User: A methionine sits amid a greasy stretch of helix, flanked by acidic residues, on the serine/threonine-protein kinase RsbW. I want to understand a 63-residue minibinder designed for this site.

The target is: MSEVIKMQFPAKREYIKAIRLAVSGIACNIDYNIDEIEDLKACVAEACILFLCRQASDGLEITLGCDDAIRVSVRGTGNMKMCEECTDCTGFSEEISRLMIESLSDDADFHEENGVLQEVTFSKKPMVQ

The starting binder is: HKKLTKEEAVKELFEQLSKNPFYGFSKSYVFVLARLFRKYFKGEKEQQKVDELLAPLAKNAKI

The predicted pose of the binder on its target:
Amino acid sequence: MSEVIKMQFPAKREYIKAIRLAVSGIACNIDYNIDEIEDLKACVAEACILFLCRQASDGLEITLGCDDAIRVSVRGTGNMKMCEECTDCTGFSEEISRLMIESLSDDADFHEENGVLQEVTFSKKPMVQ
Amino acid sequence: HKKLTKEEAVKELFEQLSKNPFYGFSKSYVFVLARLFRKYFKGEKEQQKVDELLAPLAKNAKI
Repeated sequence: MSEVIKMQFPAKREYIKAIRLAVSGIACNIDYNIDEIEDLKACVAEACILFLCRQASDGLEITLGCDDAIRVSVRGTGNMKMCEECTDCTGFSEEISRLMIESLSDDADFHEENGVLQEVTFSKKPMVQ
Repeated sequence: HKKLTKEEAVKELFEQLSKNPFYGFSKSYVFVLARLFRKYFKGEKEQQKVDELLAPLAKNAKI
């Protein structure tokens, strides 16, 4: 039976480090190696970034489903504005964020409605043994 | 089933970064990219192309 952990943060880049650390700390309870944990940290950071720039949200909701693997969901919460000027995290690089998540995870889903991203989910299986 | 395999996603990521260079990555992010690309590109010529892509990213990487 899986456990569910929900975290709510303001949608600010300064909290991405805390989010990465939380994911890392929770992943330590599962048999991931160091590289797998770094991959999960990169994926959750990229997923959060998708809700900070072109689709600028008020908040971020991160949900972790935990059993012998971790499944991560990231959603923007509160008011959301479409911003076409962001070049730091999504300008040329939104496709790159998506490809990073797909490359580093075992299963990734980008749920969109009318071209607006609603939720990013991904999982990674530990390669124990 | 319209998802890319990991190998396909890695290959596309490499192509996108080659065509559209971005120099705002952190150092740790570049290390993740390096590990990813070296895992999937094993040939000597492929490794050389990987090194050529990574060098400017690493040189311009943020702390």

Advisor: Nothing here is measured in a lab; structures and outcomes alike are computed predictions. That methionine is the target's Met100, and the binder's first two helices meet it through Leu13, Tyr29 and Leu33. Each step mutates the template, meaning the best binder so far.

User: If we mutate lysine 6 to phenylalanine and phenylalanine 22 to isoleucine, should we expect improvement?

Advisor: No, expect a decline. In the template, Lys6 on the first helix forms a salt bridge with target Asp106, and the loop residue Phe22 rests against target Phe92. The variant cannot be placed reliably, so the fate of either contact is unknown.

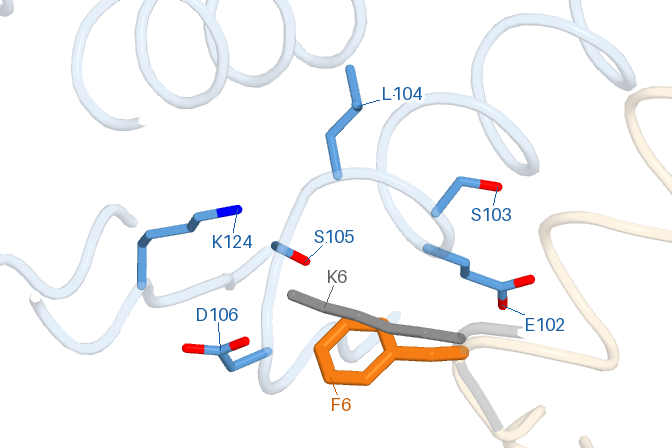
Lysine 6 to phenylalanine, with the old side chain gray, the new one orange, and target residues including Asp106 and Lys124 blue. Dashes in these pictures mark polar contacts in a single prediction; the text counts only contacts that most of the models share.

User: Is complex formation favoured by valine 30 to isoleucine with proline 56 to threonine?

Advisor: It is predicted to be favoured, and this becomes the template. Neither position, on the second and third helices respectively, steadily touches the target. Binder Tyr29 gains contact with target Ala42, while binder Asn20 leaves target Phe92. Replacing a helical proline may steady the fold, but the contacts offer no clear explanation.

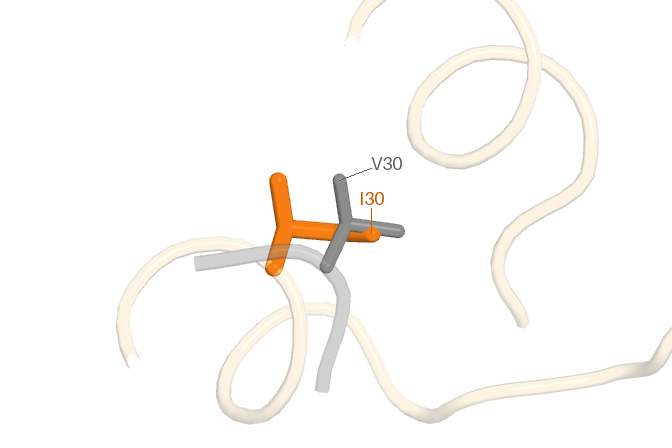
Valine 30 to isoleucine, with no target residue near enough to draw.

User: Does binding survive glutamate 12 to arginine, glutamine 16 to leucine and valine 32 to alanine intact?

Advisor: No, it is predicted to weaken. Arg12 turns a repulsion with target Glu95 into a salt bridge, but Leu16 loses target Leu99, the smaller Ala32 loses target Glu38, and binder Leu17 leaves target Ile96. The thinner packing may outweigh the better charge pairing.

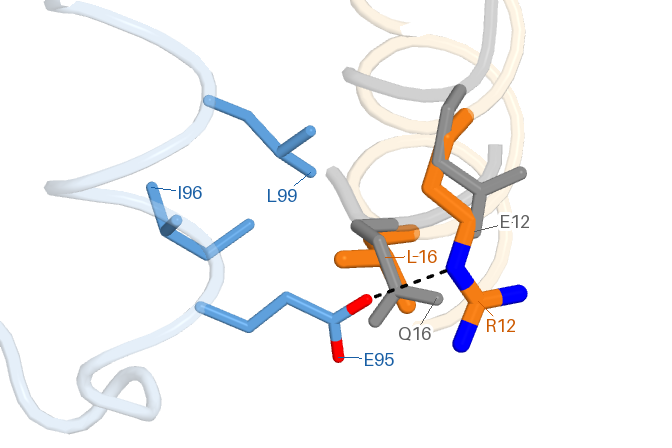
Glutamine 16 to leucine and glutamate 12 to arginine, beside target Glu95, Ile96 and Leu99.

User: Does leucine 13 to tyrosine with phenylalanine 25 to threonine enhance binding?

Advisor: No, predicted binding falls sharply. The template's Leu13 lies against target Leu99 and Met100, and its Phe25 also covers that methionine. No dependable arrangement emerges for the variant; tyrosine may crowd this patch, or threonine may leave it exposed.

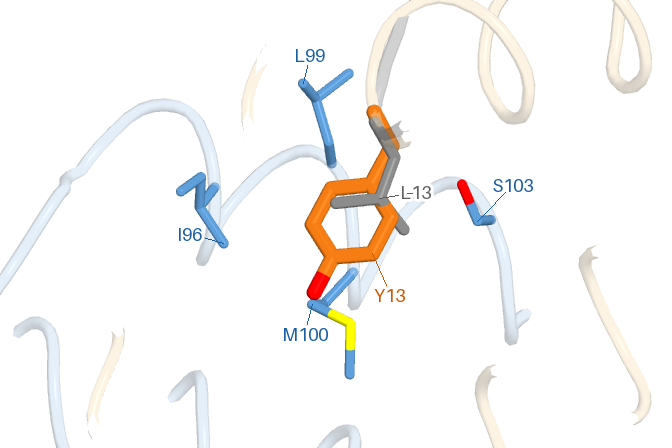
Leucine 13 to tyrosine, laid onto the template's pose near target Leu99 and Met100.

User: Evaluate the effect on affinity of alanine 9 to serine, tyrosine 29 to tryptophan, leucine 33 to lysine and leucine 36 to tryptophan.

Advisor: Predicted affinity decreases greatly, and the binder's placement becomes uncertain. In the template, Ala9 meets target Glu102, Tyr29 hydrogen-bonds to target Glu46, and Leu33 and Leu36 cover target Met100 and Leu104. Burying lysine's charge against methionine is plausibly costly, though any of the four could contribute.

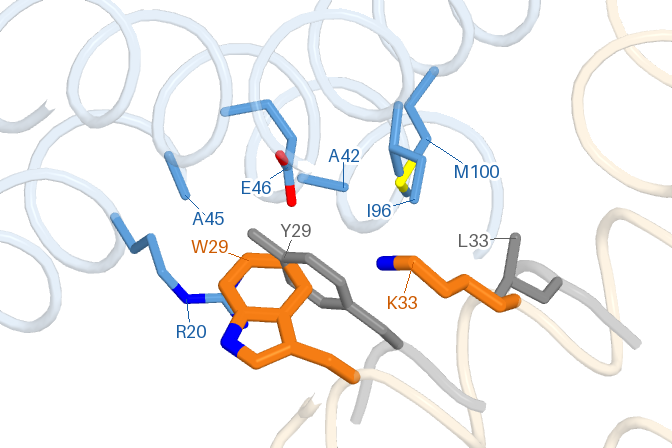
Tyrosine 29 to tryptophan and leucine 33 to lysine, near target Glu46 and Met100.

User: Which direction does binding move with leucine 4 to isoleucine and lysine 6 to methionine?

Advisor: Steeply downward in the prediction, with no trustworthy complex. The template's Leu4 only grazes the target, whereas its Lys6 touches target Ser103, hydrogen-bonds to the Ser105 backbone and pairs with Asp106. Methionine has similar reach but no amino group, which may explain the loss.

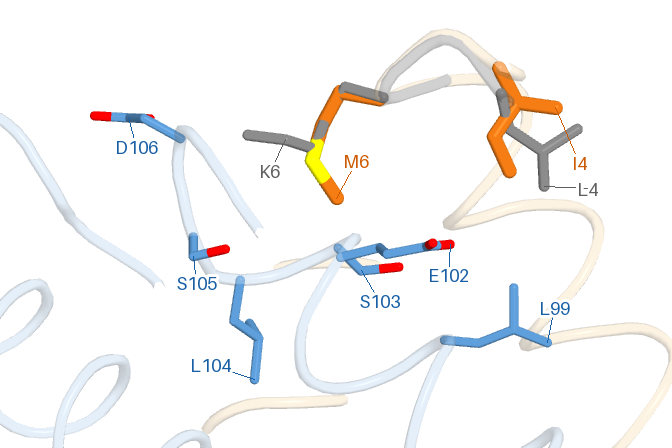
Lysine 6 to methionine and leucine 4 to isoleucine, laid onto the template's pose near target Glu102, Ser105 and Asp106.

User: Should we expect improvement from leucine 4 to isoleucine, valine 10 to leucine, glutamate 12 to alanine and leucine 33 to isoleucine?

Advisor: No, expect a decline. Leu10 loosens contact with target Ser103, yet Ile4 settles against target Glu102, Ala12 removes the repulsion with target Glu95, and Ile33 keeps target Met100. These mixed changes do not readily account for the result.

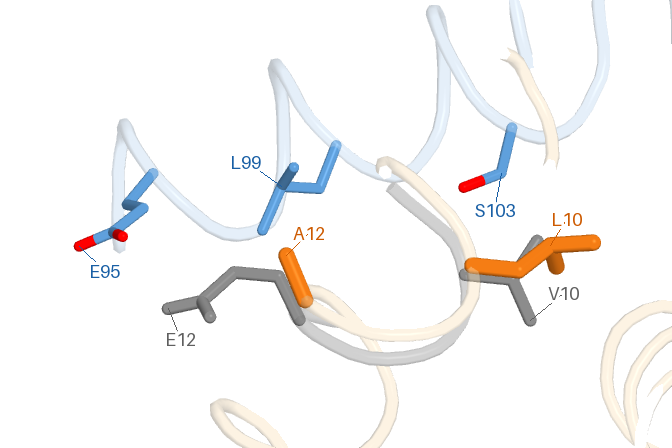
Glutamate 12 to alanine and valine 10 to leucine, beside target Glu95, Leu99 and Ser103.

User: Is the complex favoured or disfavoured by leucine 13 to proline, glutamine 16 to alanine, tyrosine 29 to phenylalanine and leucine 36 to tyrosine?

Advisor: Strongly disfavoured, the prediction says, and the binding mode is unresolved. All four positions touch the target in the template. Proline probably disrupts the first helix where it meets target Leu99 and Met100, and phenylalanine lacks the hydroxyl for bonding to target Glu46.

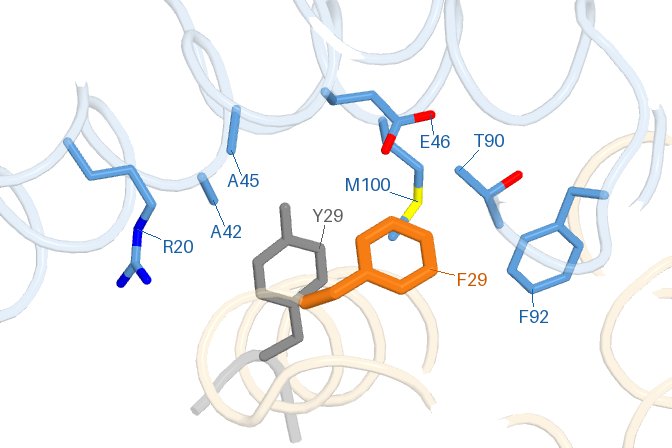
Tyrosine 29 to phenylalanine, near target Ala42, Glu46 and Met100.

User: Does binding withstand alanine 9 to phenylalanine, glutamine 16 to asparagine and valine 32 to lysine?

Advisor: No, it is expected to weaken severely. The template's Ala9 touches target Glu102, Gln16 spans target Glu95, Ile96 and Leu99, and Val32 meets target Glu38 and Leu104. Lysine may fit poorly beside that leucine, but without a reliable structure the cause stays open.

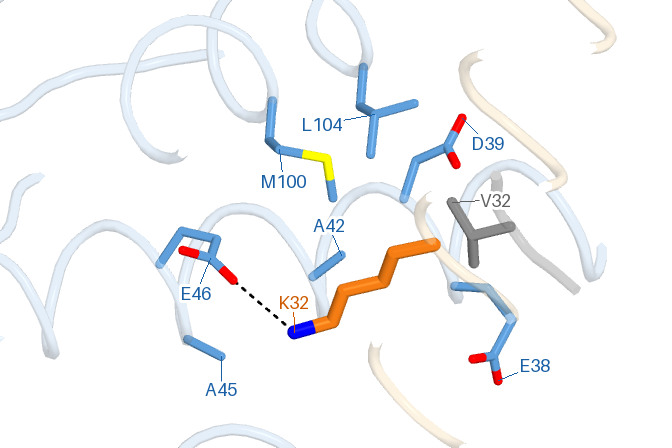
Valine 32 to lysine, near target Glu38, Ala42 and Leu104.

User: Do alanine 9 to lysine, glutamate 12 to arginine and asparagine 20 to glutamine enhance binding?

Advisor: Yes, they enhance predicted binding, and all three enter the template. Arg12 replaces repulsion with a salt bridge to target Glu95 while still touching Leu99. Lys9 keeps the contact with target Glu102, and the longer Gln20 reaches target Ile96. Positive charge seems to suit this acidic edge, although Arg12 also appears in an earlier losing step. The gain comes despite binder Lys6 losing its bridge to target Asp106.

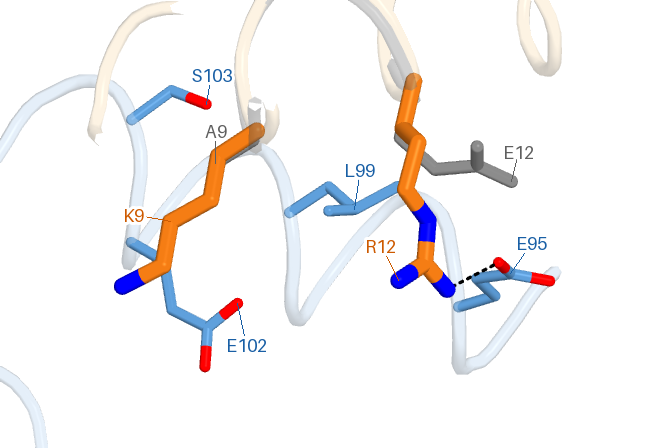
Alanine 9 to lysine and glutamate 12 to arginine, beside target Glu95, Leu99 and Glu102.

User: How does affinity respond to leucine 13 to proline, glutamine 16 to tyrosine and leucine 17 to valine?

Advisor: Computed affinity drops steeply, leaving no credible pose. All three template residues touch target Ile96, with Leu13 also reaching target Leu99 and Met100. Proline cannot donate a backbone hydrogen bond, so a distorted first helix is again a likely cause.

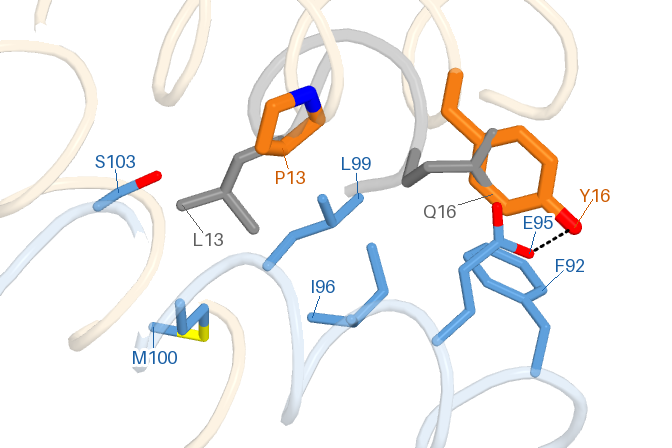
Glutamine 16 to tyrosine and leucine 13 to proline, near target Ile96, Leu99 and Met100.

User: Which way does binding move with histidine 1 to serine, tyrosine 23 to arginine, tyrosine 29 to arginine and leucine 54 to glutamate?

Advisor: Upward in the prediction, making this the template. Arg29 exchanges tyrosine's hydrogen bond to target Glu46 for a salt bridge and still lies against Met100. It gives up target Ala42, which binder Val32 now touches. Arg23 only brushes a target loop, and positions 1 and 54 make no steady contact, so Arg29 is the likeliest contributor, though it is not isolated.

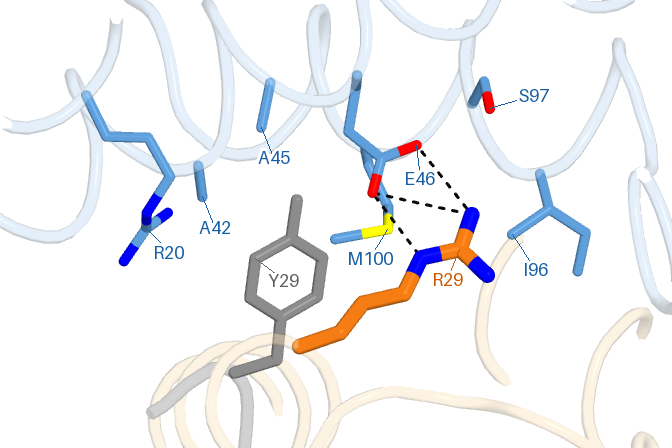
Tyrosine 29 to arginine, beside target Ala42, Glu46 and Met100.

User: Would glutamine 16 to leucine, phenylalanine 22 to glutamate and alanine 61 to leucine improve the binder?

Advisor: No, expect no meaningful change, so the template stays. Leu16 picks up target Ile96 as Glu22 lets it go, and Leu61 has no lasting target contact. Binder Lys9 and Arg23 gain salt bridges while Arg29 and Val32 lose some packing, so the effects may cancel.

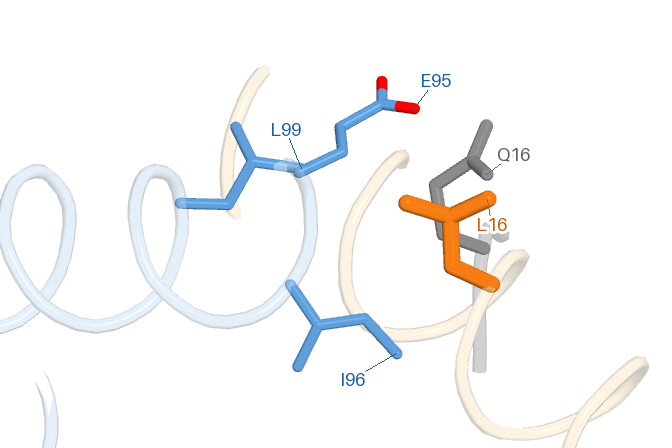
Glutamine 16 to leucine, beside target Glu95, Ile96 and Leu99.

User: Do lysine 6 to aspartate, arginine 29 to threonine and arginine 35 to tyrosine favour complex formation?

Advisor: No, they are predicted to disfavour it heavily. Asp6 loses target Ser103 and Ser105, Thr29 trades target Glu46 and Met100 for a hydrogen bond to target Arg20, and Tyr35 loses the salt bridges to target Asp35 and Asp39. The binder shifts, plausibly because it sheds positive anchors on an acidic surface.

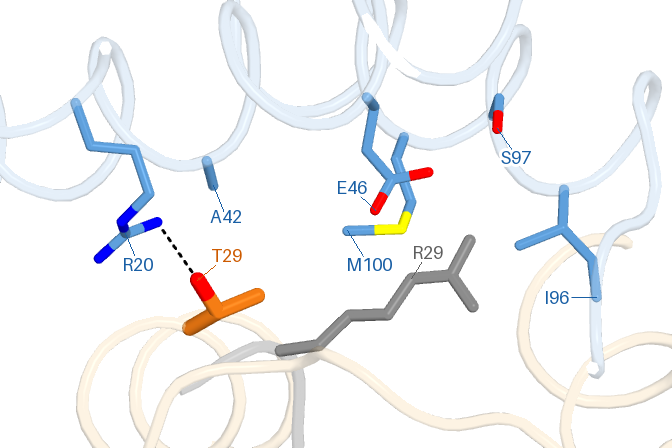
Arginine 29 to threonine, near target Arg20, Glu46 and Met100.

User: Does binding stay intact with glutamine 16 to leucine, leucine 17 to serine, phenylalanine 25 to tyrosine and arginine 29 to glutamine?

Advisor: No, modelled binding weakens. Ser17 abandons target Ile96, although Leu16 and Tyr25 now touch it. Gln29 keeps only a hydrogen bond to target Glu46 and misses Met100, suggesting that a shorter, neutral side chain does just part of arginine's job.

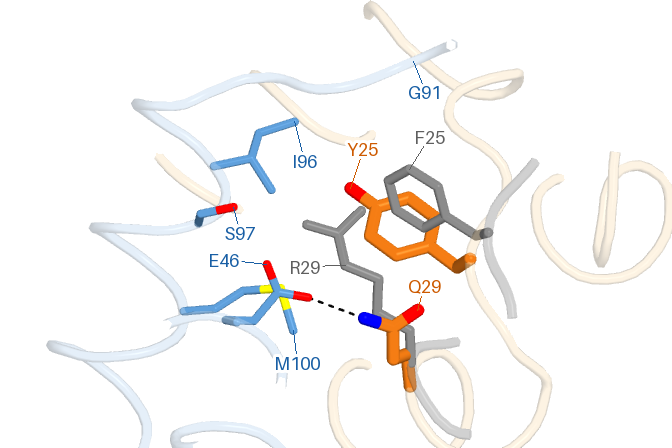
Arginine 29 to glutamine and phenylalanine 25 to tyrosine, near target Glu46, Ile96 and Met100.

User: Is binding enhanced by lysine 9 to serine, leucine 13 to tryptophan, arginine 29 to tyrosine and valine 32 to histidine?

Advisor: No, predicted binding is greatly reduced, with no settled placement. Tyr29 is tolerated in earlier templates, as is a small residue at 9. Suspicion therefore falls on bulk: tryptophan where Leu13 fits against target Ile96, Leu99 and Met100, and histidine where Val32 meets target Ala42 and Leu104.

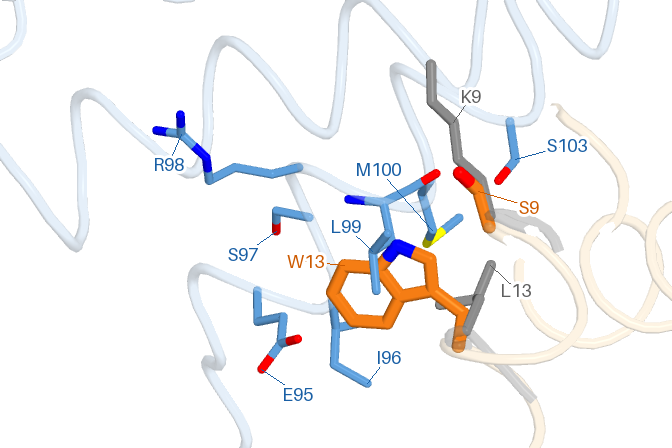
Leucine 13 to tryptophan and lysine 9 to serine, laid onto the template's pose near target Ile96, Leu99 and Met100.

User: What happens to affinity with glutamine 16 to histidine and leucine 33 to phenylalanine?

Advisor: Predicted affinity decreases sharply. Both new rings reach target Ile96, and His16 hydrogen-bonds to target Ser93, but binder Arg12 loses its salt bridge to target Glu95. That loss, or crowding by Phe33 at target Met100, may matter, though the contacts hardly explain so large a fall.

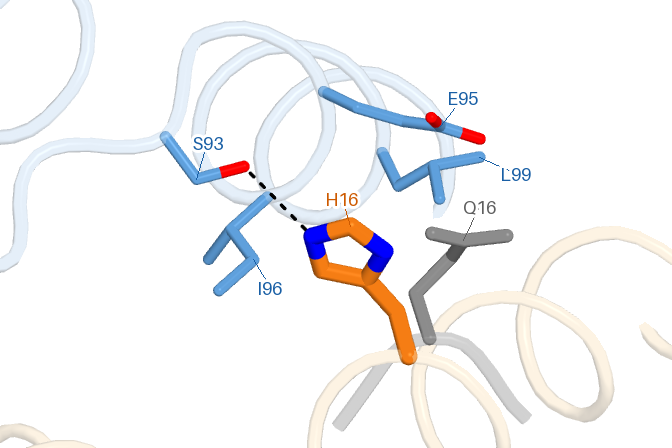
Glutamine 16 to histidine, beside target Ser93, Glu95 and Ile96.

User: Where does binding go with glutamine 16 to leucine, leucine 17 to valine and valine 32 to glutamine?

Advisor: Predicted binding stays about flat, and the template is kept. Leu16 gains target Ile96 and Val17 retains it. Gln32 leaves target Leu104 but keeps Ala42 and hydrogen-bonds to Glu38, so a flexible polar side chain appears tolerable there.

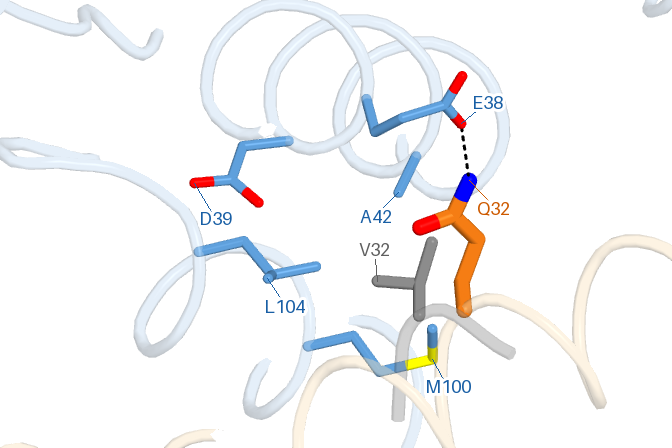
Valine 32 to glutamine, near target Glu38, Ala42 and Leu104.

User: Should we expect a better binder from lysine 9 to arginine, phenylalanine 22 to tryptophan, phenylalanine 25 to methionine and leucine 36 to valine?

Advisor: No, expect a large decline. Arg9 bridges target Glu95 and Glu102, Trp22 spreads onto target Asp88, Thr90 and Ser93, Met25 skims target Ile96, and Val36 adds target Met100 and Ser103. However, the binder moves, separating its Arg12 from target Glu95 and its Lys6 from target Ser105. The new contacts apparently fail to compensate.

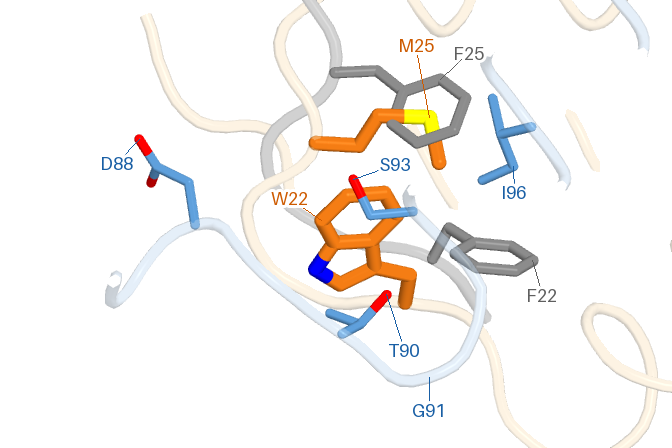
Phenylalanine 22 to tryptophan and phenylalanine 25 to methionine, near target Asp88, Thr90, Ser93 and Ile96.

User: Which design comes out best overall?

Advisor: The template from step twelve, which is predicted to bind far better than the start, with a confidently modelled interface. It carries Ile30 and Thr56 from step two, Lys9, Arg12 and Gln20 from step ten, and Ser1, Arg23, Arg29 and Glu54 from step twelve.

Its sequence is: SKKLTKEEKVKRLFEQLSKQPFRGFSKSRIFVLARLFRKYFKGEKEQQKVDELEATLAKNAKI

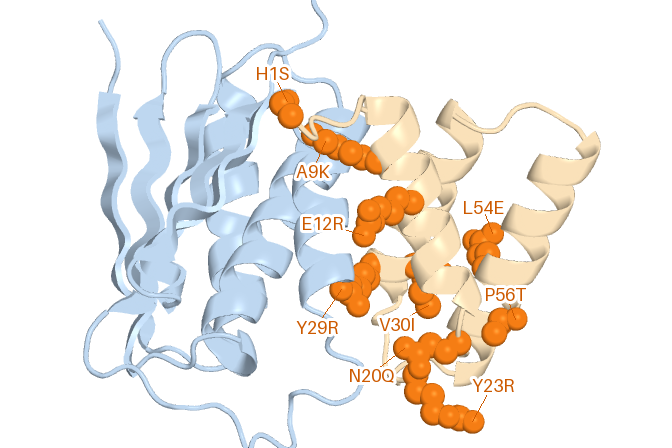
The whole final complex, with the target pale blue, the binder pale orange, and side chains that differ from the start as orange spheres.

User: So what does this target want from a binder?

Advisor: The predictions favour a medium-sized aliphatic centre: binder Leu13, Leu17, Val32, Leu33 and Leu36 against target Ile96, Leu99, Met100 and Leu104. Around it they favour long, positive side chains, with Lys9 by target Glu102, Arg12 at target Glu95, Arg29 at target Glu46, Arg35 at target Asp35 and Asp39, and Lys6 at the target's Ser105 backbone. Binder positions 16, 17, 22 and 32 allow some substitution.

Because every step combines mutations, these individual preferences are inferences. The predictions argue against proline in the first helix, aromatic bulk at binder positions 13, 33 and 36, a buried charge beside target Met100, and stripping the positive charges from binder positions 6, 29 and 35.